Fitting a nanobody to a DUF6968 family protein

The site on this DUF6968 family protein from an unclassified Undibacterium poses a mixed chemical problem. Aspartates and histidines in its strands and loops lie near hydrophobic side chains, several of them on helices, and a binder must cover the greasy surface without stranding the polar groups. All structures and outcomes here are model predictions, and none has been measured.

The target sequence is: MNNFLIERRWYAVSPDGVGADLSLSIAAPIKDHIDWGCAVSLGILDSHPSRIYGIDSWHAVQMAMSFIALRVRHFSETGWLFYWDKDGNPATPDDLITSGLSKSICSD

The starting nanobody is: QVQLVESGGGLVQPGGSLRLSCAASGIIFSLSNAGWYRQAPGKQRELVARSYSDGIIYYADSVKGRFTISRDNDKSTVYLQMNSLKPEDTAVYYCNIIYGDLETGFRSDSWGQGTQVTVSS

A model of the two together, with the target as the first chain:
């Protein structure tokens, strides 16, 4: 049983033009032997949850977020479009790994 | 279809060195977390070192400064350089790889069959 605590909700449009709500979720990290594992759901993009591991609970969440961003980028390359909402505000895979802080602080 | 081939174990004197290798096939190695575990007779398997795909590296306290983990993504291989070996390093060393499949998002754990390291005079 996965207790999803971290969520990003988008609107996704398939390459065939079919739109649907998208929920990208990460469950609470749980120690699994020596590593920490997070269940990850890609909602309508994935047929089943994945489990992503890190050195501690913090790192497991970081790895889970990077995994989601990588998977979303892969789907984007196959023709999927992502939006923050149905109003068409575009969303990109980079929005899953940055808060916008690095864009405003890091200039060169 | 994931295969792990471990090598480099053997018998060495205290203070000696060995380099373990684990070659992986059937996965996208650059996206994997790879590590080395060891198990001495009558003891539980323990993590020795782990290389995460984002570049984070872990070492057990008992091996810090003596062991170095590294990876070669072009050869899909993870290495463990073991220097200043001690009798307490005697164990079967196992390669473990956790990987993801970009097509399905599915990930799996894979373990090698182990390679013996014996440190004795």
């Amino acid at each position: 049983m996965n207790n999803f605590l971290i969520e990003r909700r988008w609107y996704a449009v398939s390459p065939d033009g079919v739109g649907a709500d998208l929920s990208l979720s990460i469950a609470a990290p749980i120690k699994d032997h020596i590593d920490w594992g997070c269940a990850v759901s890609l909602g309508i993009l994935d047929s089943h949850p994945s489990r992503i591991y890190g050195i501690d609970s913090w790192h497991a969440v970081q790895m889970a977020m990077s995994f989601i961003a990588l998977r979303v980028r892969h789907f984007s390359e196959t023709g999927w479009l992502f939006y923050w909402d149905k109003d068409g505000n575009p969303a990109t895979p980079d929005d899953l790994i940055t808060s916008g802080l690095s864009k405003s602080i890091c200039s060169d | 279809q994931v295969q792990l081939v471990e090598s480099g174990g053997g018998l060495v004197q205290p203070g000696g060195s060995l380099r373990l290798s684990c070659a992986a096939s059937g996965i996208i190695f650059s996206l994997s977390n790879a590590g080395w575990y060891r198990q001495a007779p009558g003891k539980q398997r323990e993590l020795v070192a782990r290389s995460y795909s984002d570049g984070i590296i872990y070492y057990a306290d008992s091996v810090k400064g003596r062991f170095t983990i590294s990876r070669d993504n072009d050869k899909s291989t993870v290495y463990l350089q073991m220097n200043s070996l001690k009798p307490e390093d005697t164990a079967v060393y196992y390669c473990n790889i956790i990987y993801g499949d970009l097509e399905t998002g599915f990930r799996s754990d894979s373990w090698g069959q182990g390679t013996q390291v014996t440190v004795s005079s």

Numbering runs sequentially along each chain, without an antibody scheme. Each candidate is compared with the baseline, the best design so far. The starting nanobody has no reliably modelled binding mode.

In the E103→Y + R107→K variant, the predicted interaction is about the same. These CDR3 edits trade an acid for a ring and one base for another, but neither design docks convincingly, and the edits are dropped.

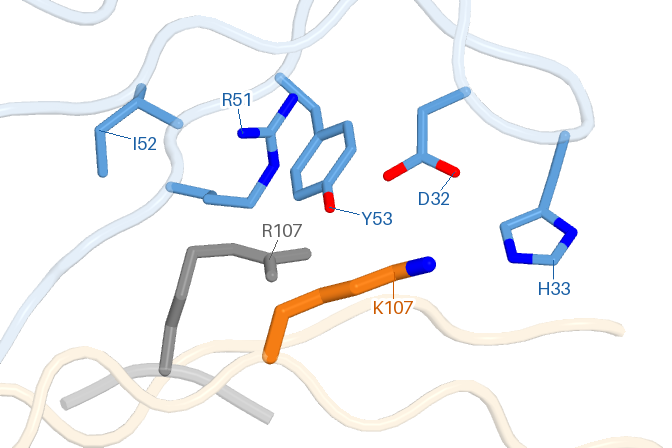
R107→K near target D32, H33 and Y53, with the old side chain gray, the new one orange and target residues blue. Dashes in these pictures mark polar contacts in a single prediction; the text follows the consensus of the predictions, so the two can differ.

The L31→R edit in CDR1 compromises predicted affinity. It puts a charge in place of a hydrophobic side chain, though without a dependable pose no contact explains the loss. Leucine stays.

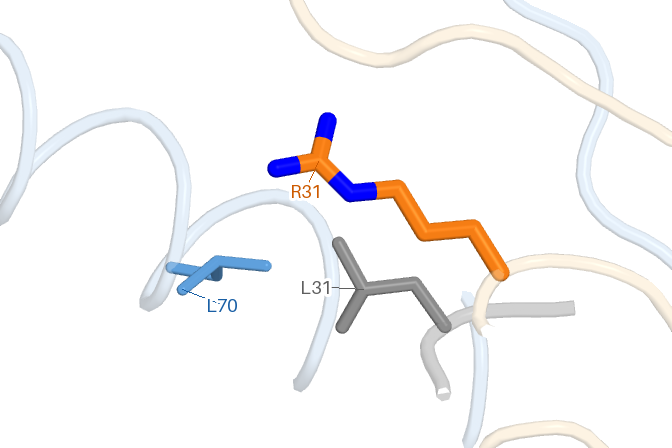
L31→R beside target L70.

Set against the baseline, G100→F in CDR3 leaves computed binding about level. Adding a ring where there was no side chain does not settle the pose, and the edit is not kept.

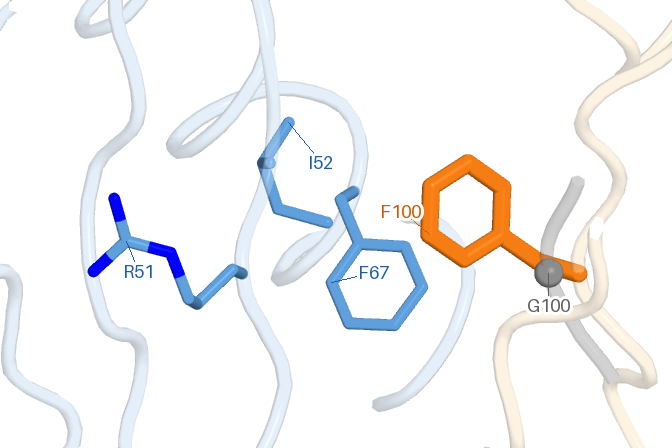
G100→F with target R51, I52 and F67.

The F106→L candidate is predicted to bind about as well as the baseline. This smaller CDR3 side chain leaves the docking just as uncertain, so the starting sequence stands.

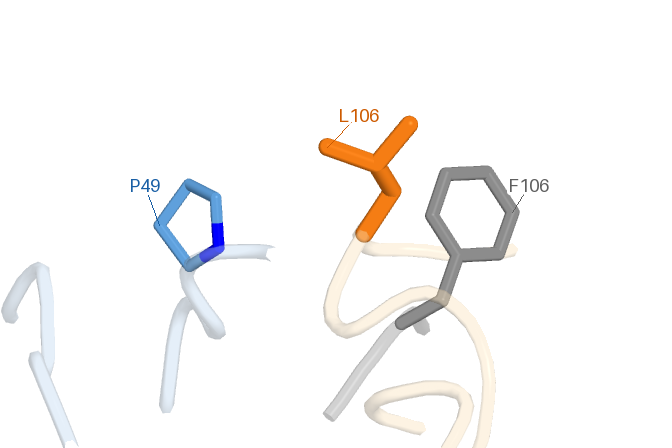
F106→L near target P49, with the old binder laid onto the new pose.

Make I98→R + R107→T + D109→E in CDR3, and predicted binding goes up. A credible pose appears, in which binder R98 forms a salt bridge with target D35 and lies against target Y53. Binder T107 rests on target S50, while E109 finds no consistent partner. Arginine plausibly suits this spot by offering both a charge and a flat packing surface, but the credit belongs to the set, which becomes the baseline.

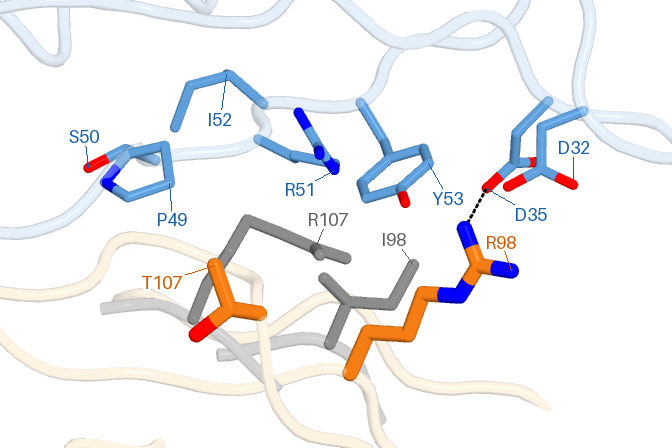
R107→T and I98→R among target D32, D35, S50 and Y53.

Y52→I in CDR2 is predicted to be a far worse binder. The tyrosine hydrogen-bonds to target D35 and packs against it and target G54, I55 and H59. Isoleucine has neither the hydroxyl nor the broad ring, which may be why the pose becomes unreliable. Tyrosine stays.

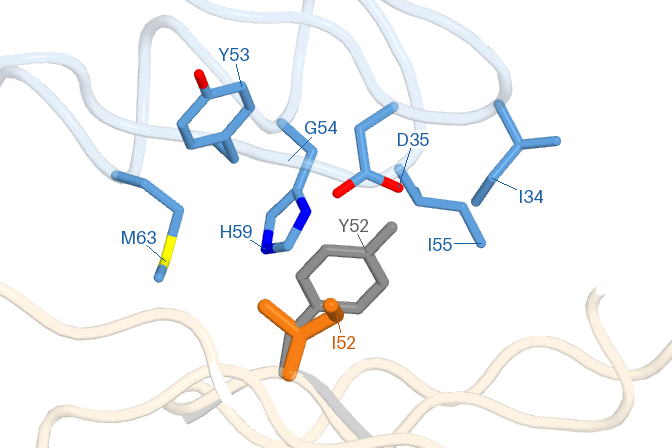
Y52→I, laid onto the earlier pose, with target D35, G54, I55 and H59.

With G100→F on the present baseline, the predicted interaction is greatly strengthened. Glycine made no lasting contact, whereas the ring lies against target S50, F67 and R71. The pose shifts, bringing binder Y37, R50 and R98 onto target I34. Binder L47 leaves that residue, binder I56 leaves target I55, and the backbone of binder L102 releases target R71. The same edit did little earlier, so the ring apparently needs the other CDR3 edits to position it. This candidate is the new baseline.

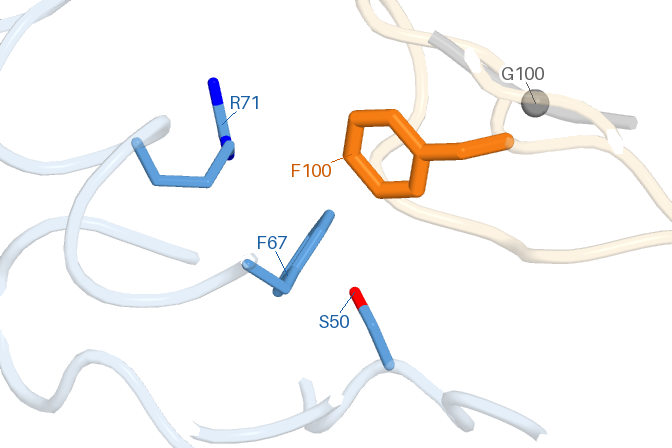
G100→F with target S50, F67 and R71.

The Y52→R edit severely compromises predicted affinity. Here the tyrosine also hydrogen-bonds to the backbone of target I55. Arginine might seem a natural partner for target D35, but the model no longer places the nanobody with confidence, suggesting that charge cannot replace the ring's fit. The edit is discarded.

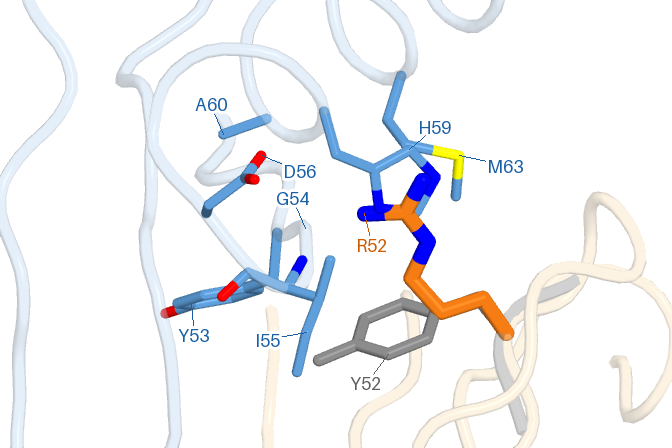
Y52→R, laid onto the earlier pose, with target G54, I55, D56 and H59.

For S53→G + Y58→L in CDR2, computed binding falls far below the baseline. Binder position 53 only grazes target M63 either way. Binder L58 keeps the tyrosine's contact with target I55 and adds target I34, but binder Y37 and R98 come off I34, and binder G105 loses its backbone hydrogen bond to target S50. New contacts elsewhere evidently do not compensate, and neither edit is kept.

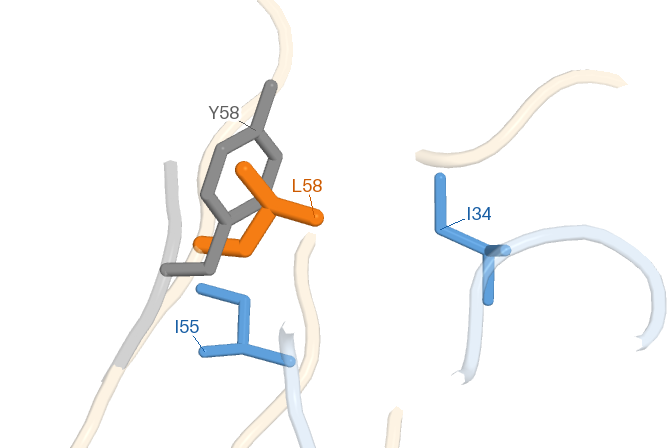
Y58→L with target I34 and I55.

The D54→W + I56→Q candidate, also in CDR2, is predicted to bind far worse than the baseline. Binder D54 hydrogen-bonds to target H59 and packs against it and target M63, while binder I56 also leans on H59. The variant has no trustworthy pose. Tryptophan may crowd the helix, but the edits cannot be separated, and both are dropped.

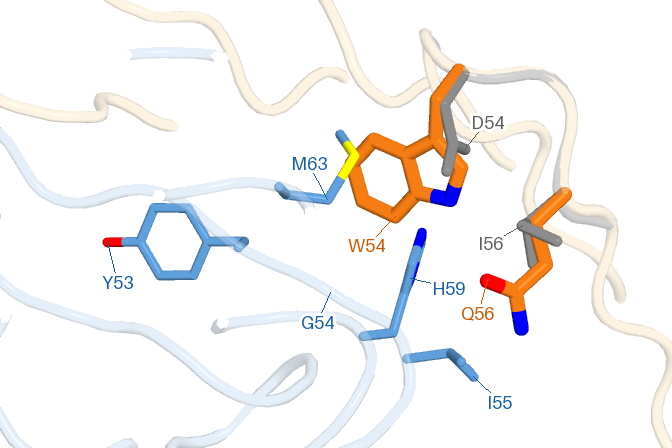
D54→W and I56→Q, laid onto the earlier pose, with target I55, H59 and M63.

Introduce R98→F + E109→Q in CDR3, and predicted binding goes down. In the baseline, binder R98 now bridges target D32 and D35 and packs on target I34 and Y53. Phenylalanine keeps only Y53, and glutamine loses the hydrogen bond from binder E109 to target H33. Removing these charges probably costs polar pairing that a ring cannot supply. The baseline holds.

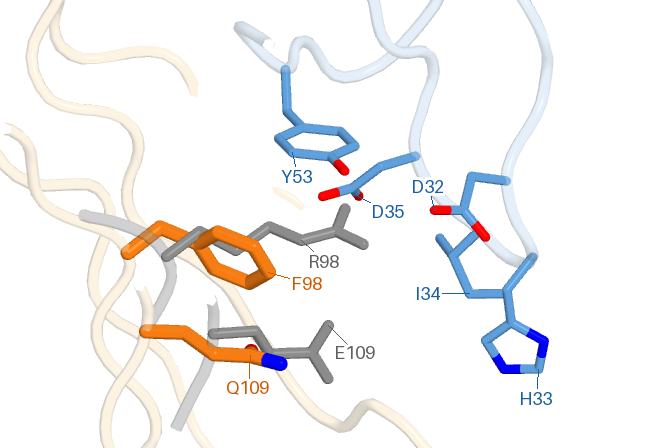
R98→F and E109→Q with target D32, H33, D35 and Y53.

Y58→L alone is predicted to be a far worse binder. Leucine again touches target I34 and I55, and binder Y37 and R98 again leave I34, while binder F100 loses target R71. This edit is therefore damaging even without S53→G. Perhaps the tyrosine holds CDR2 in a position that suits its neighbours, and it is retained.

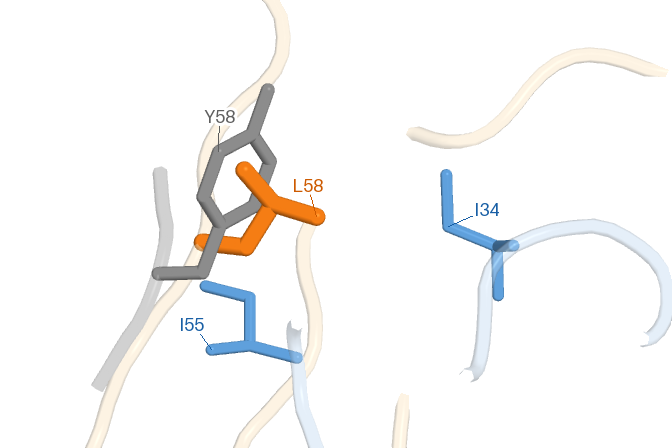
Y58→L with target I34 and I55.

In the I56→T + F106→D variant, the predicted interaction is strengthened. In CDR2, threonine keeps the packing on target H59 and adds a hydrogen bond to it. In CDR3, aspartate gives up packing on target H48 for a hydrogen bond to the backbone of target R51, and binder T107 gains contact with target Y53. Small polar groups seem to suit both spots, though their shares are unknown. Both edits enter the baseline.

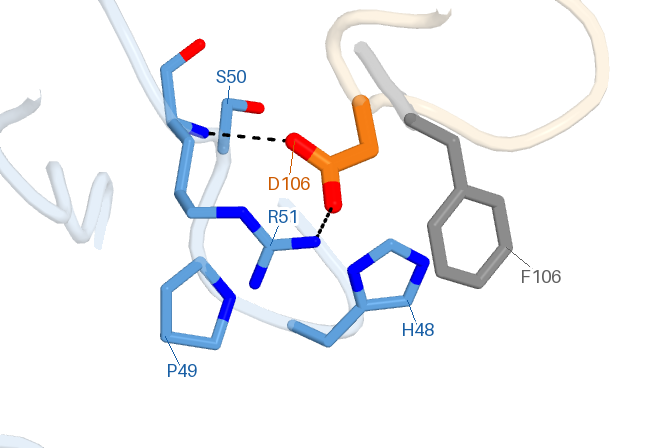
F106→D with target H48, P49, S50 and R51.

The L31→P + Y58→L + D106→E edits sharply compromise predicted affinity. Proline in CDR1 still touches target L70, and L58 again reaches target I34. The longer acid at binder position 106 lies on target H48 instead of bonding to the R51 backbone, and binder R98 loses target D32 and I34. Since Y58→L was costly alone, the other edits cannot be judged individually. None is kept.

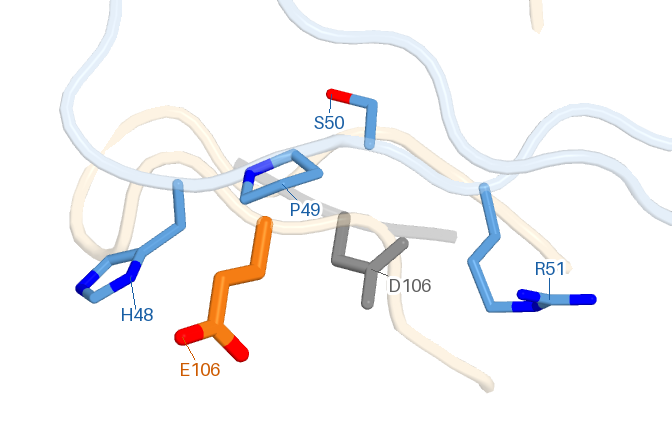
D106→E with target H48, S50 and R51.

With L31→I + S53→G, computed binding is far below the baseline. Isoleucine still packs on target L70 and glycine still brushes target M63, so local contacts do not explain the drop. Elsewhere, binder Y37 and R50 leave target I34, and binder Y52 stops packing on target D35. Altered loop shape or flexibility may be responsible. The baseline is unchanged.

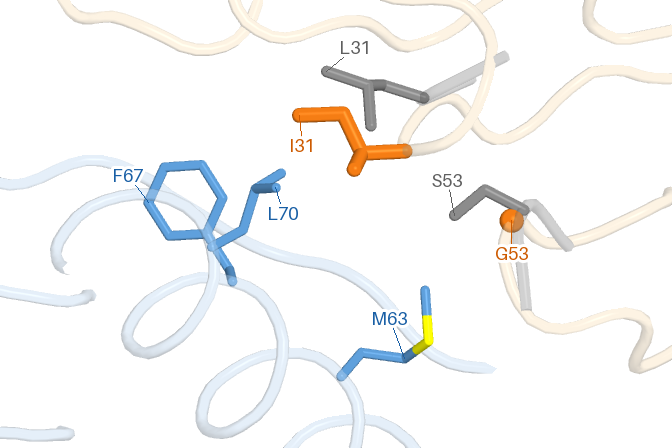
L31→I and S53→G with target M63, F67 and L70.

The Y52→H candidate is predicted to bind far worse than the baseline. Histidine is aromatic and can hydrogen-bond, yet the pose again becomes uncertain. It probably lacks the reach to engage target D35 and the I55 backbone while covering H59. Together with isoleucine and arginine, it suggests a need for tyrosine's particular shape and hydroxyl, so Y52 remains.

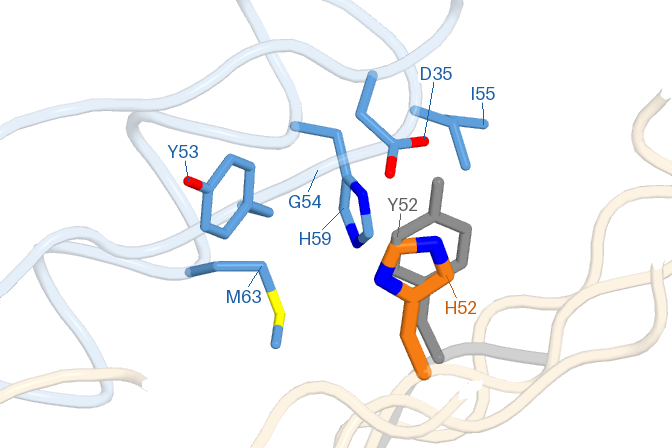
Y52→H, laid onto the earlier pose, with target D35, G54, I55 and H59.

Make I57→T + R98→F + D106→F, and predicted binding goes down steeply. In CDR2, threonine just brushes target I55, where isoleucine had no stable contact. Binder F98 again forfeits the salt bridges to target D32 and D35, and F106 trades the target R51 backbone for packing on H48. Binder E109 also loses target H33, and binder W111 loses target I34. The lost polar contacts are a likely cause, though no edit is isolated, and the set is dropped.

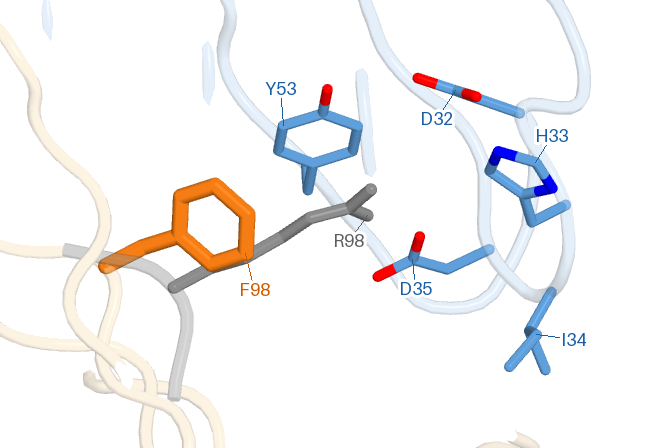
R98→F with target D32, I34, D35 and Y53.

The best design overall carries I56→T + I98→R + G100→F + F106→D + R107→T + D109→E. It has a confidently modelled interface and is predicted to bind far better than the start.

Its sequence is: QVQLVESGGGLVQPGGSLRLSCAASGIIFSLSNAGWYRQAPGKQRELVARSYSDGTIYYADSVKGRFTISRDNDKSTVYLQMNSLKPEDTAVYYCNIRYFDLETGDTSESWGQGTQVTVSS

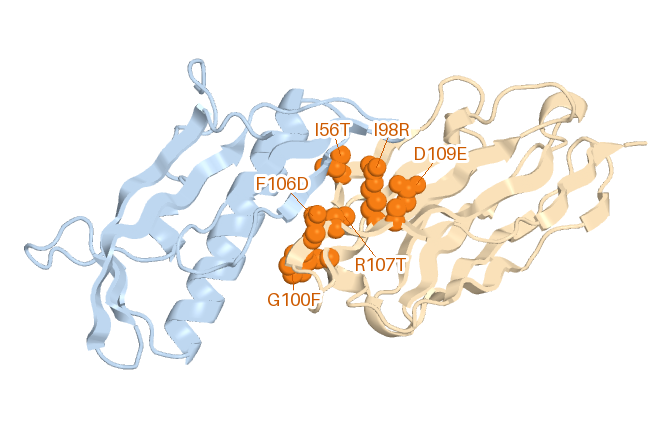
The whole final complex, with the target pale blue, the binder pale orange and side chains that differ from the start as orange spheres.

The predictions favor a binder that meets the target's acids with basic side chains and surrounds the neighbouring I34 with packing. Binder R98 pairs with target D32 and D35, binder R50 also pairs with D35, and both join framework Y37 and W111 around I34. The clearest single-position preferences are tyrosine at binder 52, spanning target D35, I55 and H59, tyrosine at 58 against target I55, and, once CDR3 is positioned, phenylalanine at 100 against target F67.

On evidence from combined edits, the models also favor small polar side chains at binder 54 and 56 for target H59, aspartate at 106 and threonine at 107 for the target R51 backbone, and glutamate at 109 for target H33. Binder L31 against target L70 and S53 beside target M63 are best left alone. The predictions argue against replacing either CDR2 tyrosine, putting arginine at 31, or exchanging the charged contacts of CDR3 for hydrophobic bulk.